# Minibinder changes against a Fusobacterium Xre-family antitoxin

The target is the Xre-family antitoxin component of a toxin-antitoxin system from Fusobacterium.

Target sequence: MPYEIKEIVRILKNKRDSLGLSLRDLSVKTGISPSTLQRYETMETNIPLDKFQIICNVLDLKADELLGDKKNSQNQVKTAARDKKVFDKYSKLDEAKRKIVEALIDSYFDENVEDEED

The starting binder is a helical protein of 79 residues: SRERDRERLRRELEEKADKYLDKMDEIDLRLGRDNPEIDELYERGWEYYRKAVQASGDERIRYLRKTIRTYEEMEELAQ

Backbone model:
């Protein structure tokens, strides 16, 4: 399950507080007005995705992690280990075998018109 | 001297702008969602203030004046 909106807002506020930033300080850094930031923190207004990304960047938070499942960090570690094993094996293949694997991978994805033009 | 007069003006403008910021935040929180003209003035004045914070000398004075004039217009509209 992804984070609830209340949890996301709380994480942002707590991070801002931990950095010692006032709403006005955050406003200067983000370009988002103090009243708008206050509406975000009180949940009177939903945070648009582009504003959420700006706020996360200023607060040194990873927006993708907050928008994903709470378990994503642990699952990502397990997936990364599995992917590394697969990549290590791929790296040992000669060029001909790599092309076969690449073609198989490509067959699972739709091609864009741009690929044909390139 | 001119330099002392300019510094006095800057401090006066900074004090006035700072007092307006709190009042305008409260007015926009109350009225801005339902009154686009008020919210537009609020956001414009905030942008001038943000530019003033990042400026110095005569440029800072110029943006402080713009902040104050914008918020005076907002205050009048909100009455």
């Amino acid at each position: 399950m992804p984070y609830e909106i209340k949890e996301i807002v709380r994480i942002l506020k707590n991070k801002r507080d931990s950095l010692g930033l006032s709403l006005r300080d955050l406003s200067v850094k983000t370009g988002i007005s103090p009243s708008t930031l206050q509406r975000y923190e009180t949940m009177e207004t939903n945070i648009p995705l582009d504003k959420f990304q700006i706020i996360c960047n200023v607060l040194d938070l990873k927006a993708d992690e907050l928008l994903g499942d709470k378990k994503n960090s642990q699952n990502q570690v397990k997936t990364a280990a599995r992917d590394k094993k697969v990549f290590d094996k791929y790296s040992k293949l000669d060029e001909a075998k790599r092309k076969i694997v690449e073609a198989l991978i490509d067959s699972y994805f739709d091609e864009n018109v741009e690929d044909e033009e390139d | 001297s001119r330099e002392r007069d300019r510094e006095r003006l800057r401090r006066e403008l900074e004090e006035k702008a700072d007092k307006y910021l709190d009042k305008m935040d409260e007015i926009d929180l109350r009225l801005g969602r339902d009154n686009p003209e008020i919210d537009e003035l609020y956001e414009r004045g905030w942008e001038y203030y943000r530019k003033a914070v990042q400026a110095s000398g005569d440029e800072r004075i110029r943006y402080l004046r713009k902040t104050i004039r914008t918020y005076e217009e907002m205050e009048e509209l909100a009455q």

The site runs from target R24 to E44: small and nonpolar residues around G31 and P34, with charged residues on either side. Binder helices 1 and 2 lie against it. All structures and effects on binding here are computed predictions, not measurements. Each design modifies the incumbent, the best design so far, and is compared with it.

## Design 1: D25Q/R50K

Binder D25, on helix 1, forms a salt bridge with target R24 and touches P34. Binder R50, on helix 2, rests against target V28 and G31. The double change is predicted to weaken binding. No reliable binding mode emerges, and the cost could come from the lost charge at 25, the altered side chain at 50, or both.

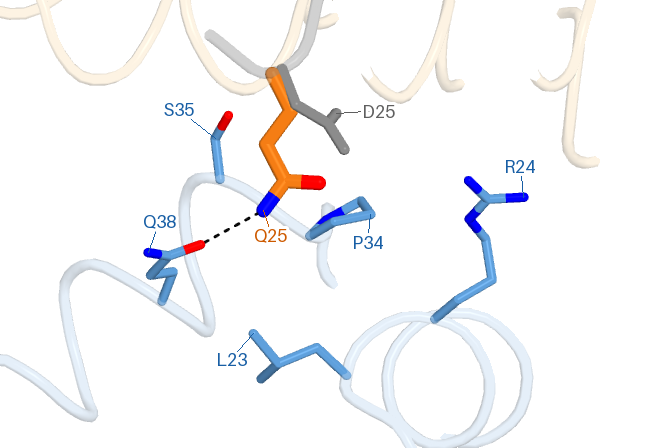
D25Q near target R24, P34, S35 and Q38, with the old side chain gray, the new one orange and target residues blue. Here and below, any dashes link polar atoms that lie close in one sampled model; the description keeps to bonds found in a majority of the models.

## Design 2: D22H

Binder D22, on helix 1, also forms a salt bridge with target R24. With histidine here, predicted affinity falls sharply, and the binder's placement becomes uncertain. A mostly neutral imidazole is probably a poor substitute for a carboxylate facing arginine.

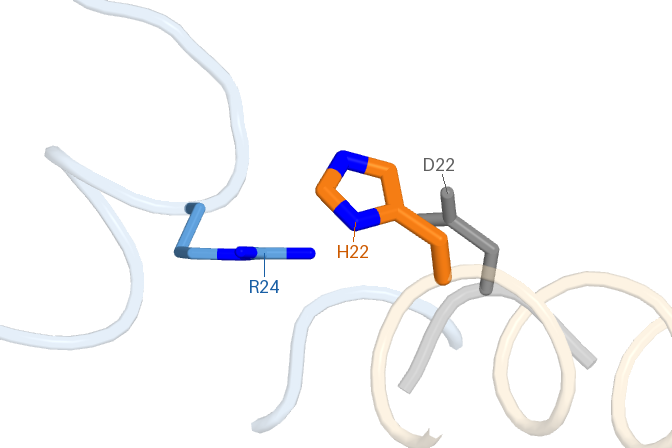
D22H beside target R24.

## Design 3: L29E

Binder L29, on helix 1, lies against target S35, Q38 and R39. The glutamate variant is expected to be a much weaker binder and finds no dependable position. Although an acid might seem to suit R39, this spot likely needs leucine's nonpolar bulk, and partly burying a charge is costly.

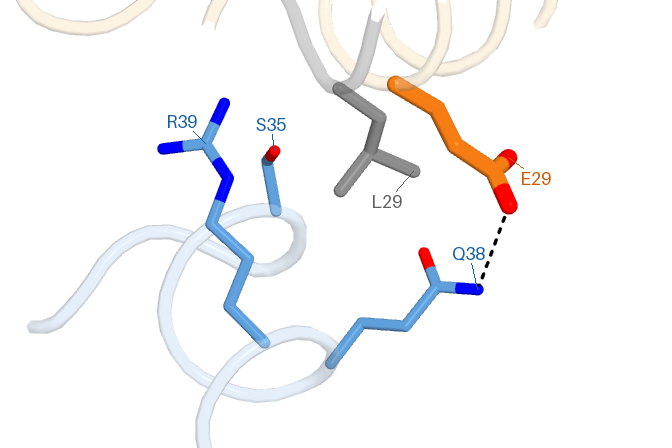
L29E with target S35, Q38 and R39.

## Design 4: D39S/E47Q

Binder D39 and E47 sit on helix 2, and neither makes a lasting target contact. This design is predicted to bind better and becomes the incumbent.

S39 stays free of the target, while Q47 hydrogen bonds to the backbone of target G31. An amide can donate to a backbone carbonyl where a carboxylate cannot, which may explain the gain, though neither change is tested alone. The salt bridge from binder D25 to target R24 disappears, so it seems dispensable.

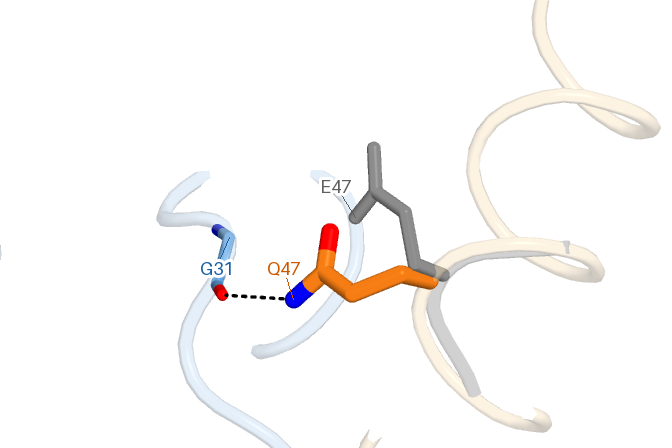
E47Q beside target G31.

## Design 5: Y42Q/Y49G

On helix 2, binder Y42 covers target S33 and S35 and hydrogen bonds to S35, including its backbone. Binder Y49 only grazes target R24. Replacing both is predicted to weaken binding greatly, leaving no well-defined complex. Two aromatic rings are lost and glycine may loosen the helix, but these effects cannot be separated.

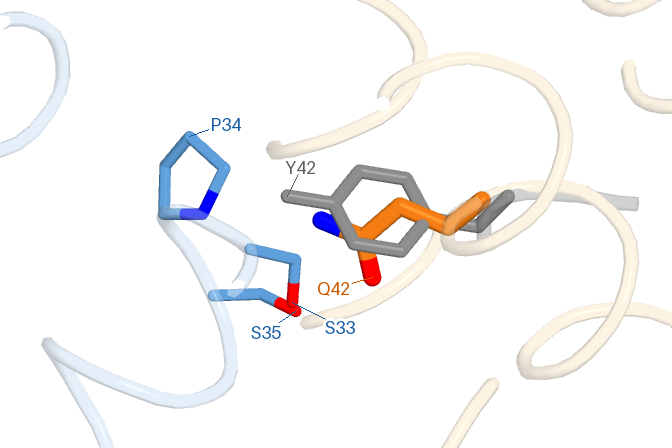
Y42Q, laid onto the earlier design's pose, with target S33, P34 and S35.

## Design 6: Y49D

Here binder Y49, with its marginal contact to target R24, changes alone. Predicted affinity drops steeply, and no convincing arrangement is found. So faint a contact does not explain the loss; the ring may support the binder's own fold or neighboring side chains.

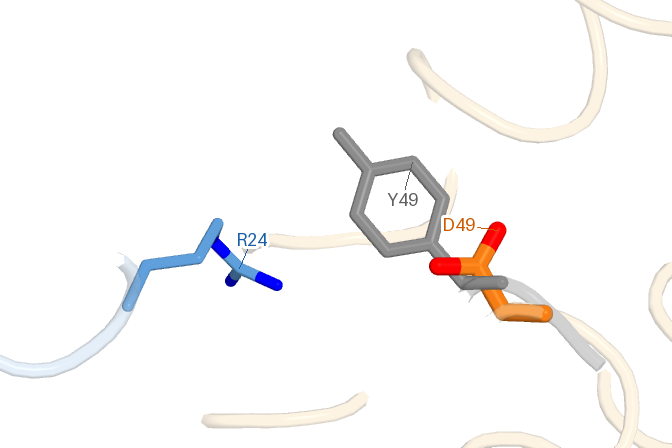
Y49D near target R24.

## Design 7: R50Y

In the incumbent, binder R50 touches target V28 and G31 and hydrogen bonds to the V28 backbone. Tyrosine is predicted to strengthen binding, and the change is carried forward.

Y50 keeps both contacts without the hydrogen bond, and binder W46 now also reaches target I32. A flat ring probably covers the valine and glycine better than a flexible, charged chain does.

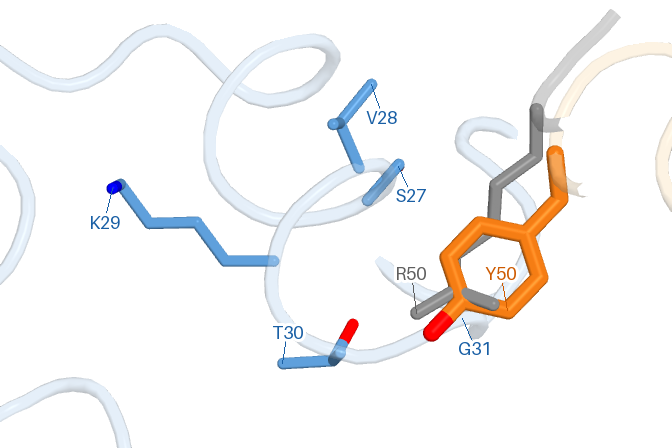
R50Y with target S27, V28, K29, T30 and G31.

## Design 8: Y50R/R69E

Binder Y50 lies over target V28 and G31, while binder R69, on helix 3, has no persistent target contact. The pair is predicted to bind worse.

R50 regains the hydrogen bond to the target V28 backbone, but its close packing is limited to G31. E69 makes no lasting contact. The result agrees with design 7 in favoring the ring, although R69E may contribute.

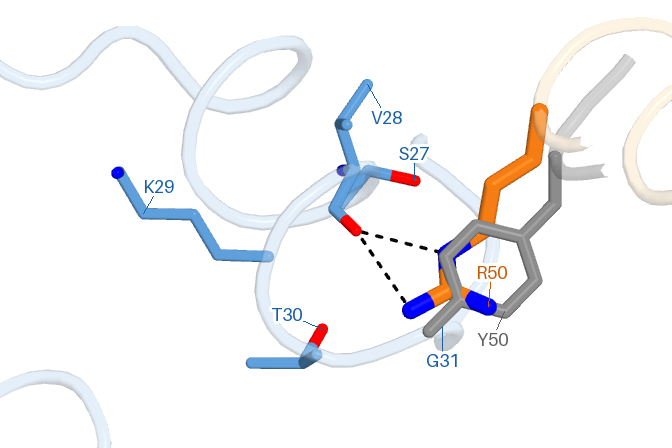
Y50R with target S27, V28, K29, T30 and G31.

## Design 9: W46N

Binder W46, on helix 2, contacts target S27, V28, I32, S33 and P34 and hydrogen bonds to the G31 backbone. Asparagine is expected to give a far weaker binder. The complex is no longer reliably modelled, probably because a small polar amide leaves this central patch uncovered.

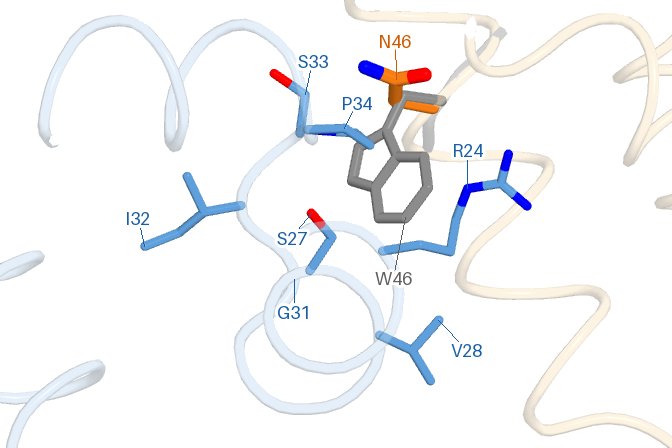
W46N, laid onto the earlier design's pose, with target R24, S27, V28 and G31 through P34.

## Design 10: W46H

The same tryptophan, spanning the target from S27 to P34, now becomes histidine. Predicted affinity falls a long way, with no settled docking position. A ring with a hydrogen bond donor is apparently insufficient: imidazole may be too small and polar for this surface.

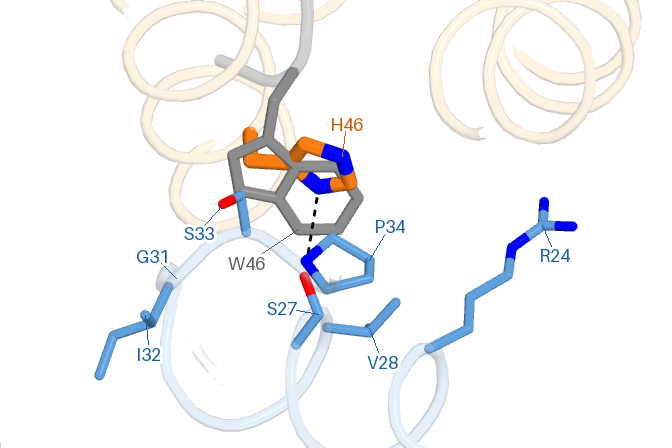
W46H with target R24, S27, V28 and G31 through P34.

## Design 11: D28Q/Y42R

Binder D28, on helix 1, touches and hydrogen bonds to target S35, and engages R39 through a salt bridge and a backbone hydrogen bond. Binder Y42 holds target S33 and S35 from helix 2. The combination is predicted to bind much worse, and its placement is unresolved. Removing an acid and adding arginine near target R39 may both hurt, but neither is isolated.

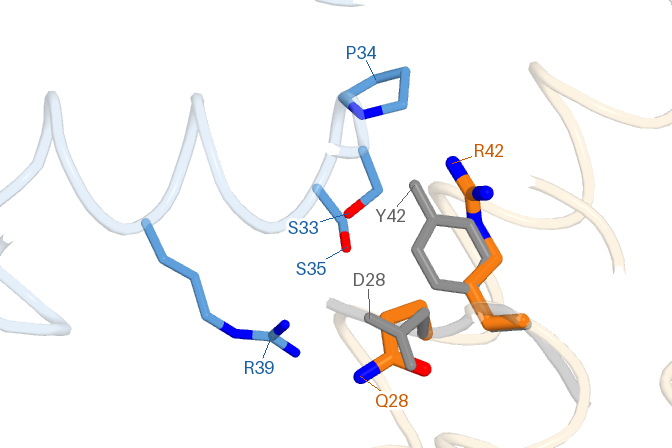
D28Q/Y42R, laid onto the earlier design's pose, with target S33, P34, S35 and R39.

## Design 12: D25Q/E43K

Binder D25 at this point touches only target P34. Binder E43, on helix 2, hydrogen bonds to target S33 and T36. Together the changes are predicted to weaken binding.

Q25 touches target P34 and S35 and hydrogen bonds to Q38, while K43 has no stable contact and binder D28 loses its packing against S35. Losing the E43 hydrogen bonds is a plausible cause, but D25Q, also present in design 1, may share the blame.

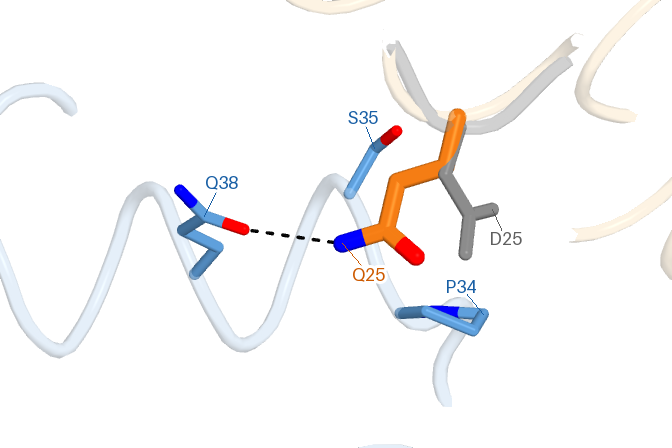
D25Q with target P34, S35 and Q38.

## Design 13: D28F

Binder D28, the partner of target S35 and R39, now changes alone. The phenylalanine variant is expected to be a much weaker binder and cannot be placed with confidence. Its ring offers neither a salt bridge nor a side-chain hydrogen bond, and may crowd this polar spot.

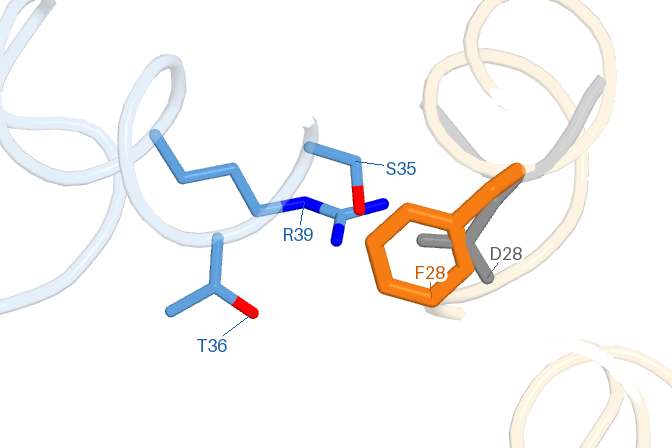
D28F, laid onto the earlier design's pose, with target S35, T36 and R39.

## Design 14: D25E

Binder D25, resting against target P34, gains a methylene and keeps its charge. Predicted affinity is essentially unchanged, so the incumbent stays. E25 retains the P34 contact and adds a backbone hydrogen bond with target S35, without evident benefit. Either acid seems to fit.

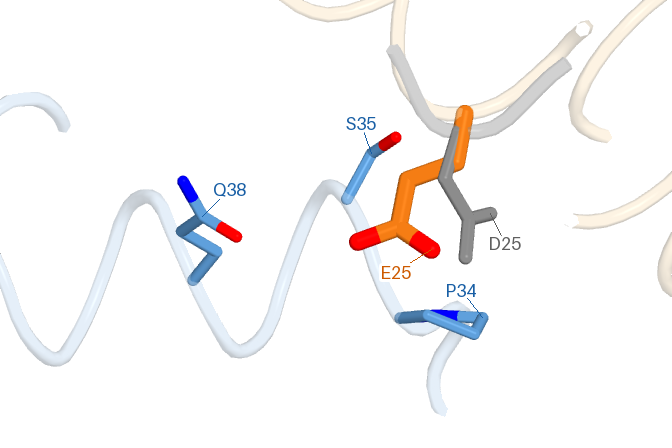
D25E with target P34, S35 and Q38.

## Design 15: Y42I

Binder Y42, which covers target S33 and S35 and hydrogen bonds to the latter, becomes isoleucine. This design is predicted to bind far worse.

I42 merely brushes target S33. Binder L29 loses target R39, while binder Y50 picks up target K29 and T30, suggesting that the binder shifts. Nonpolar character alone seems inadequate here; tyrosine's reach and hydrogen bonding likely matter.

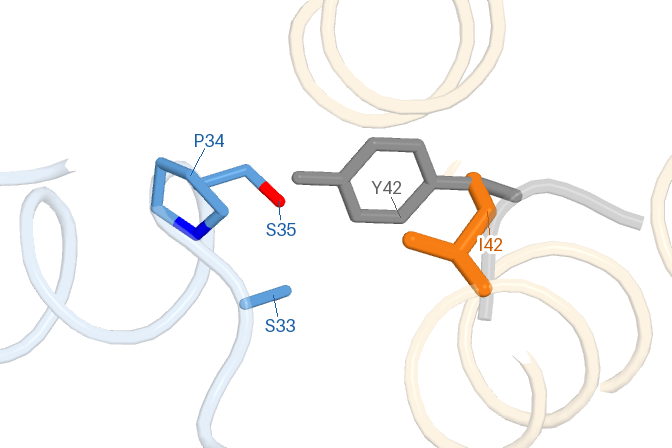
Y42I with target S33, P34 and S35.

## Design 16: W46F

Binder W46, with its broad contact from target S27 to P34 and its hydrogen bond to the G31 backbone, becomes phenylalanine. Predicted affinity rises, and this design becomes the incumbent.

F46 lies against target S27, G31, I32, S33 and P34, giving up the V28 contact and the hydrogen bond. Binder Y49 gains a hydrogen bond to target R24. Taken with designs 9 and 10, this suggests that position 46 needs a sizable nonpolar ring rather than a donor, and that phenyl fits more snugly than indole.

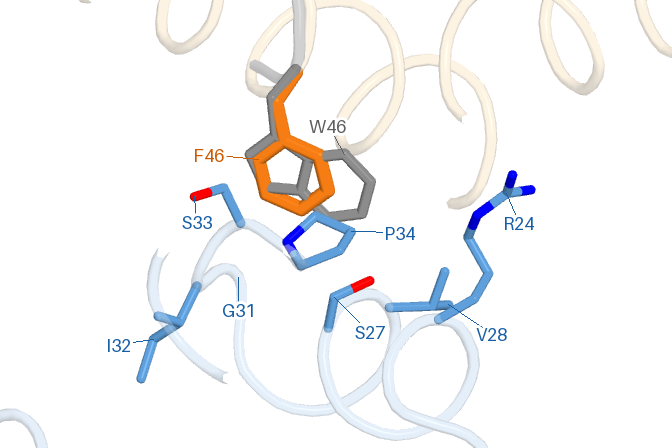
W46F with target R24, S27, V28 and G31 through P34.

## The resulting binder

The best design overall carries D39S/W46F/E47Q/R50Y. It is predicted to bind far better than the starting binder, with a confidently modelled interface.

Final sequence: SRERDRERLRRELEEKADKYLDKMDEIDLRLGRDNPEISELYERGFQYYYKAVQASGDERIRYLRKTIRTYEEMEELAQ

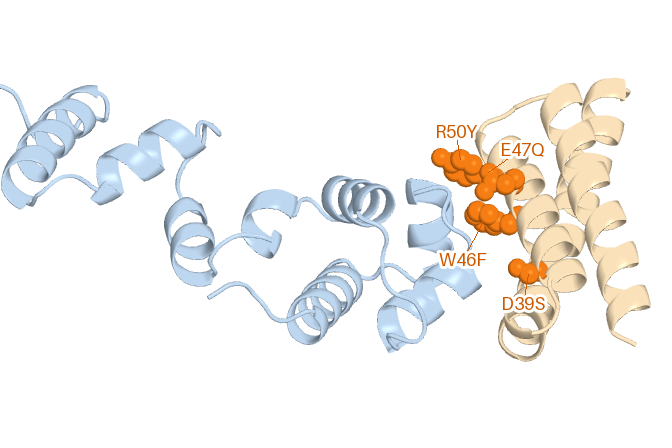
The whole final complex, with the target pale blue, the binder pale orange and side chains that differ from the start as orange spheres.

## What this target wants from a binder

The predictions favor aromatic rings on binder helix 2: phenylalanine at 46 over the target's G31 to P34 stretch, tyrosine at 50 on target V28 and G31, and tyrosine at 42 against target S33 and S35. Binder Y49 is also worth keeping, even when its contact looks minor. With less certainty, since they were changed only in pairs, glutamine suits 47, by the target G31 backbone, and glutamate suits 43, by target S33 and T36.

On helix 1, the predictions favor acids facing the target's arginines, binder D22 at R24 and binder D28 at R39, with leucine at 29 against target S35, Q38 and R39. Position 25 accepts either acid. Binder D18 and R33 add untested salt bridges to target R24 and E44, respectively.

The choices to avoid, on these predictions, are small polar residues at 46, isoleucine at 42, acids at 29 or 49, and loss of the carboxylate at 22 or 28. An extra hydrogen bond does not by itself raise predicted affinity, and at 46 and 50 the favored rings each give one up.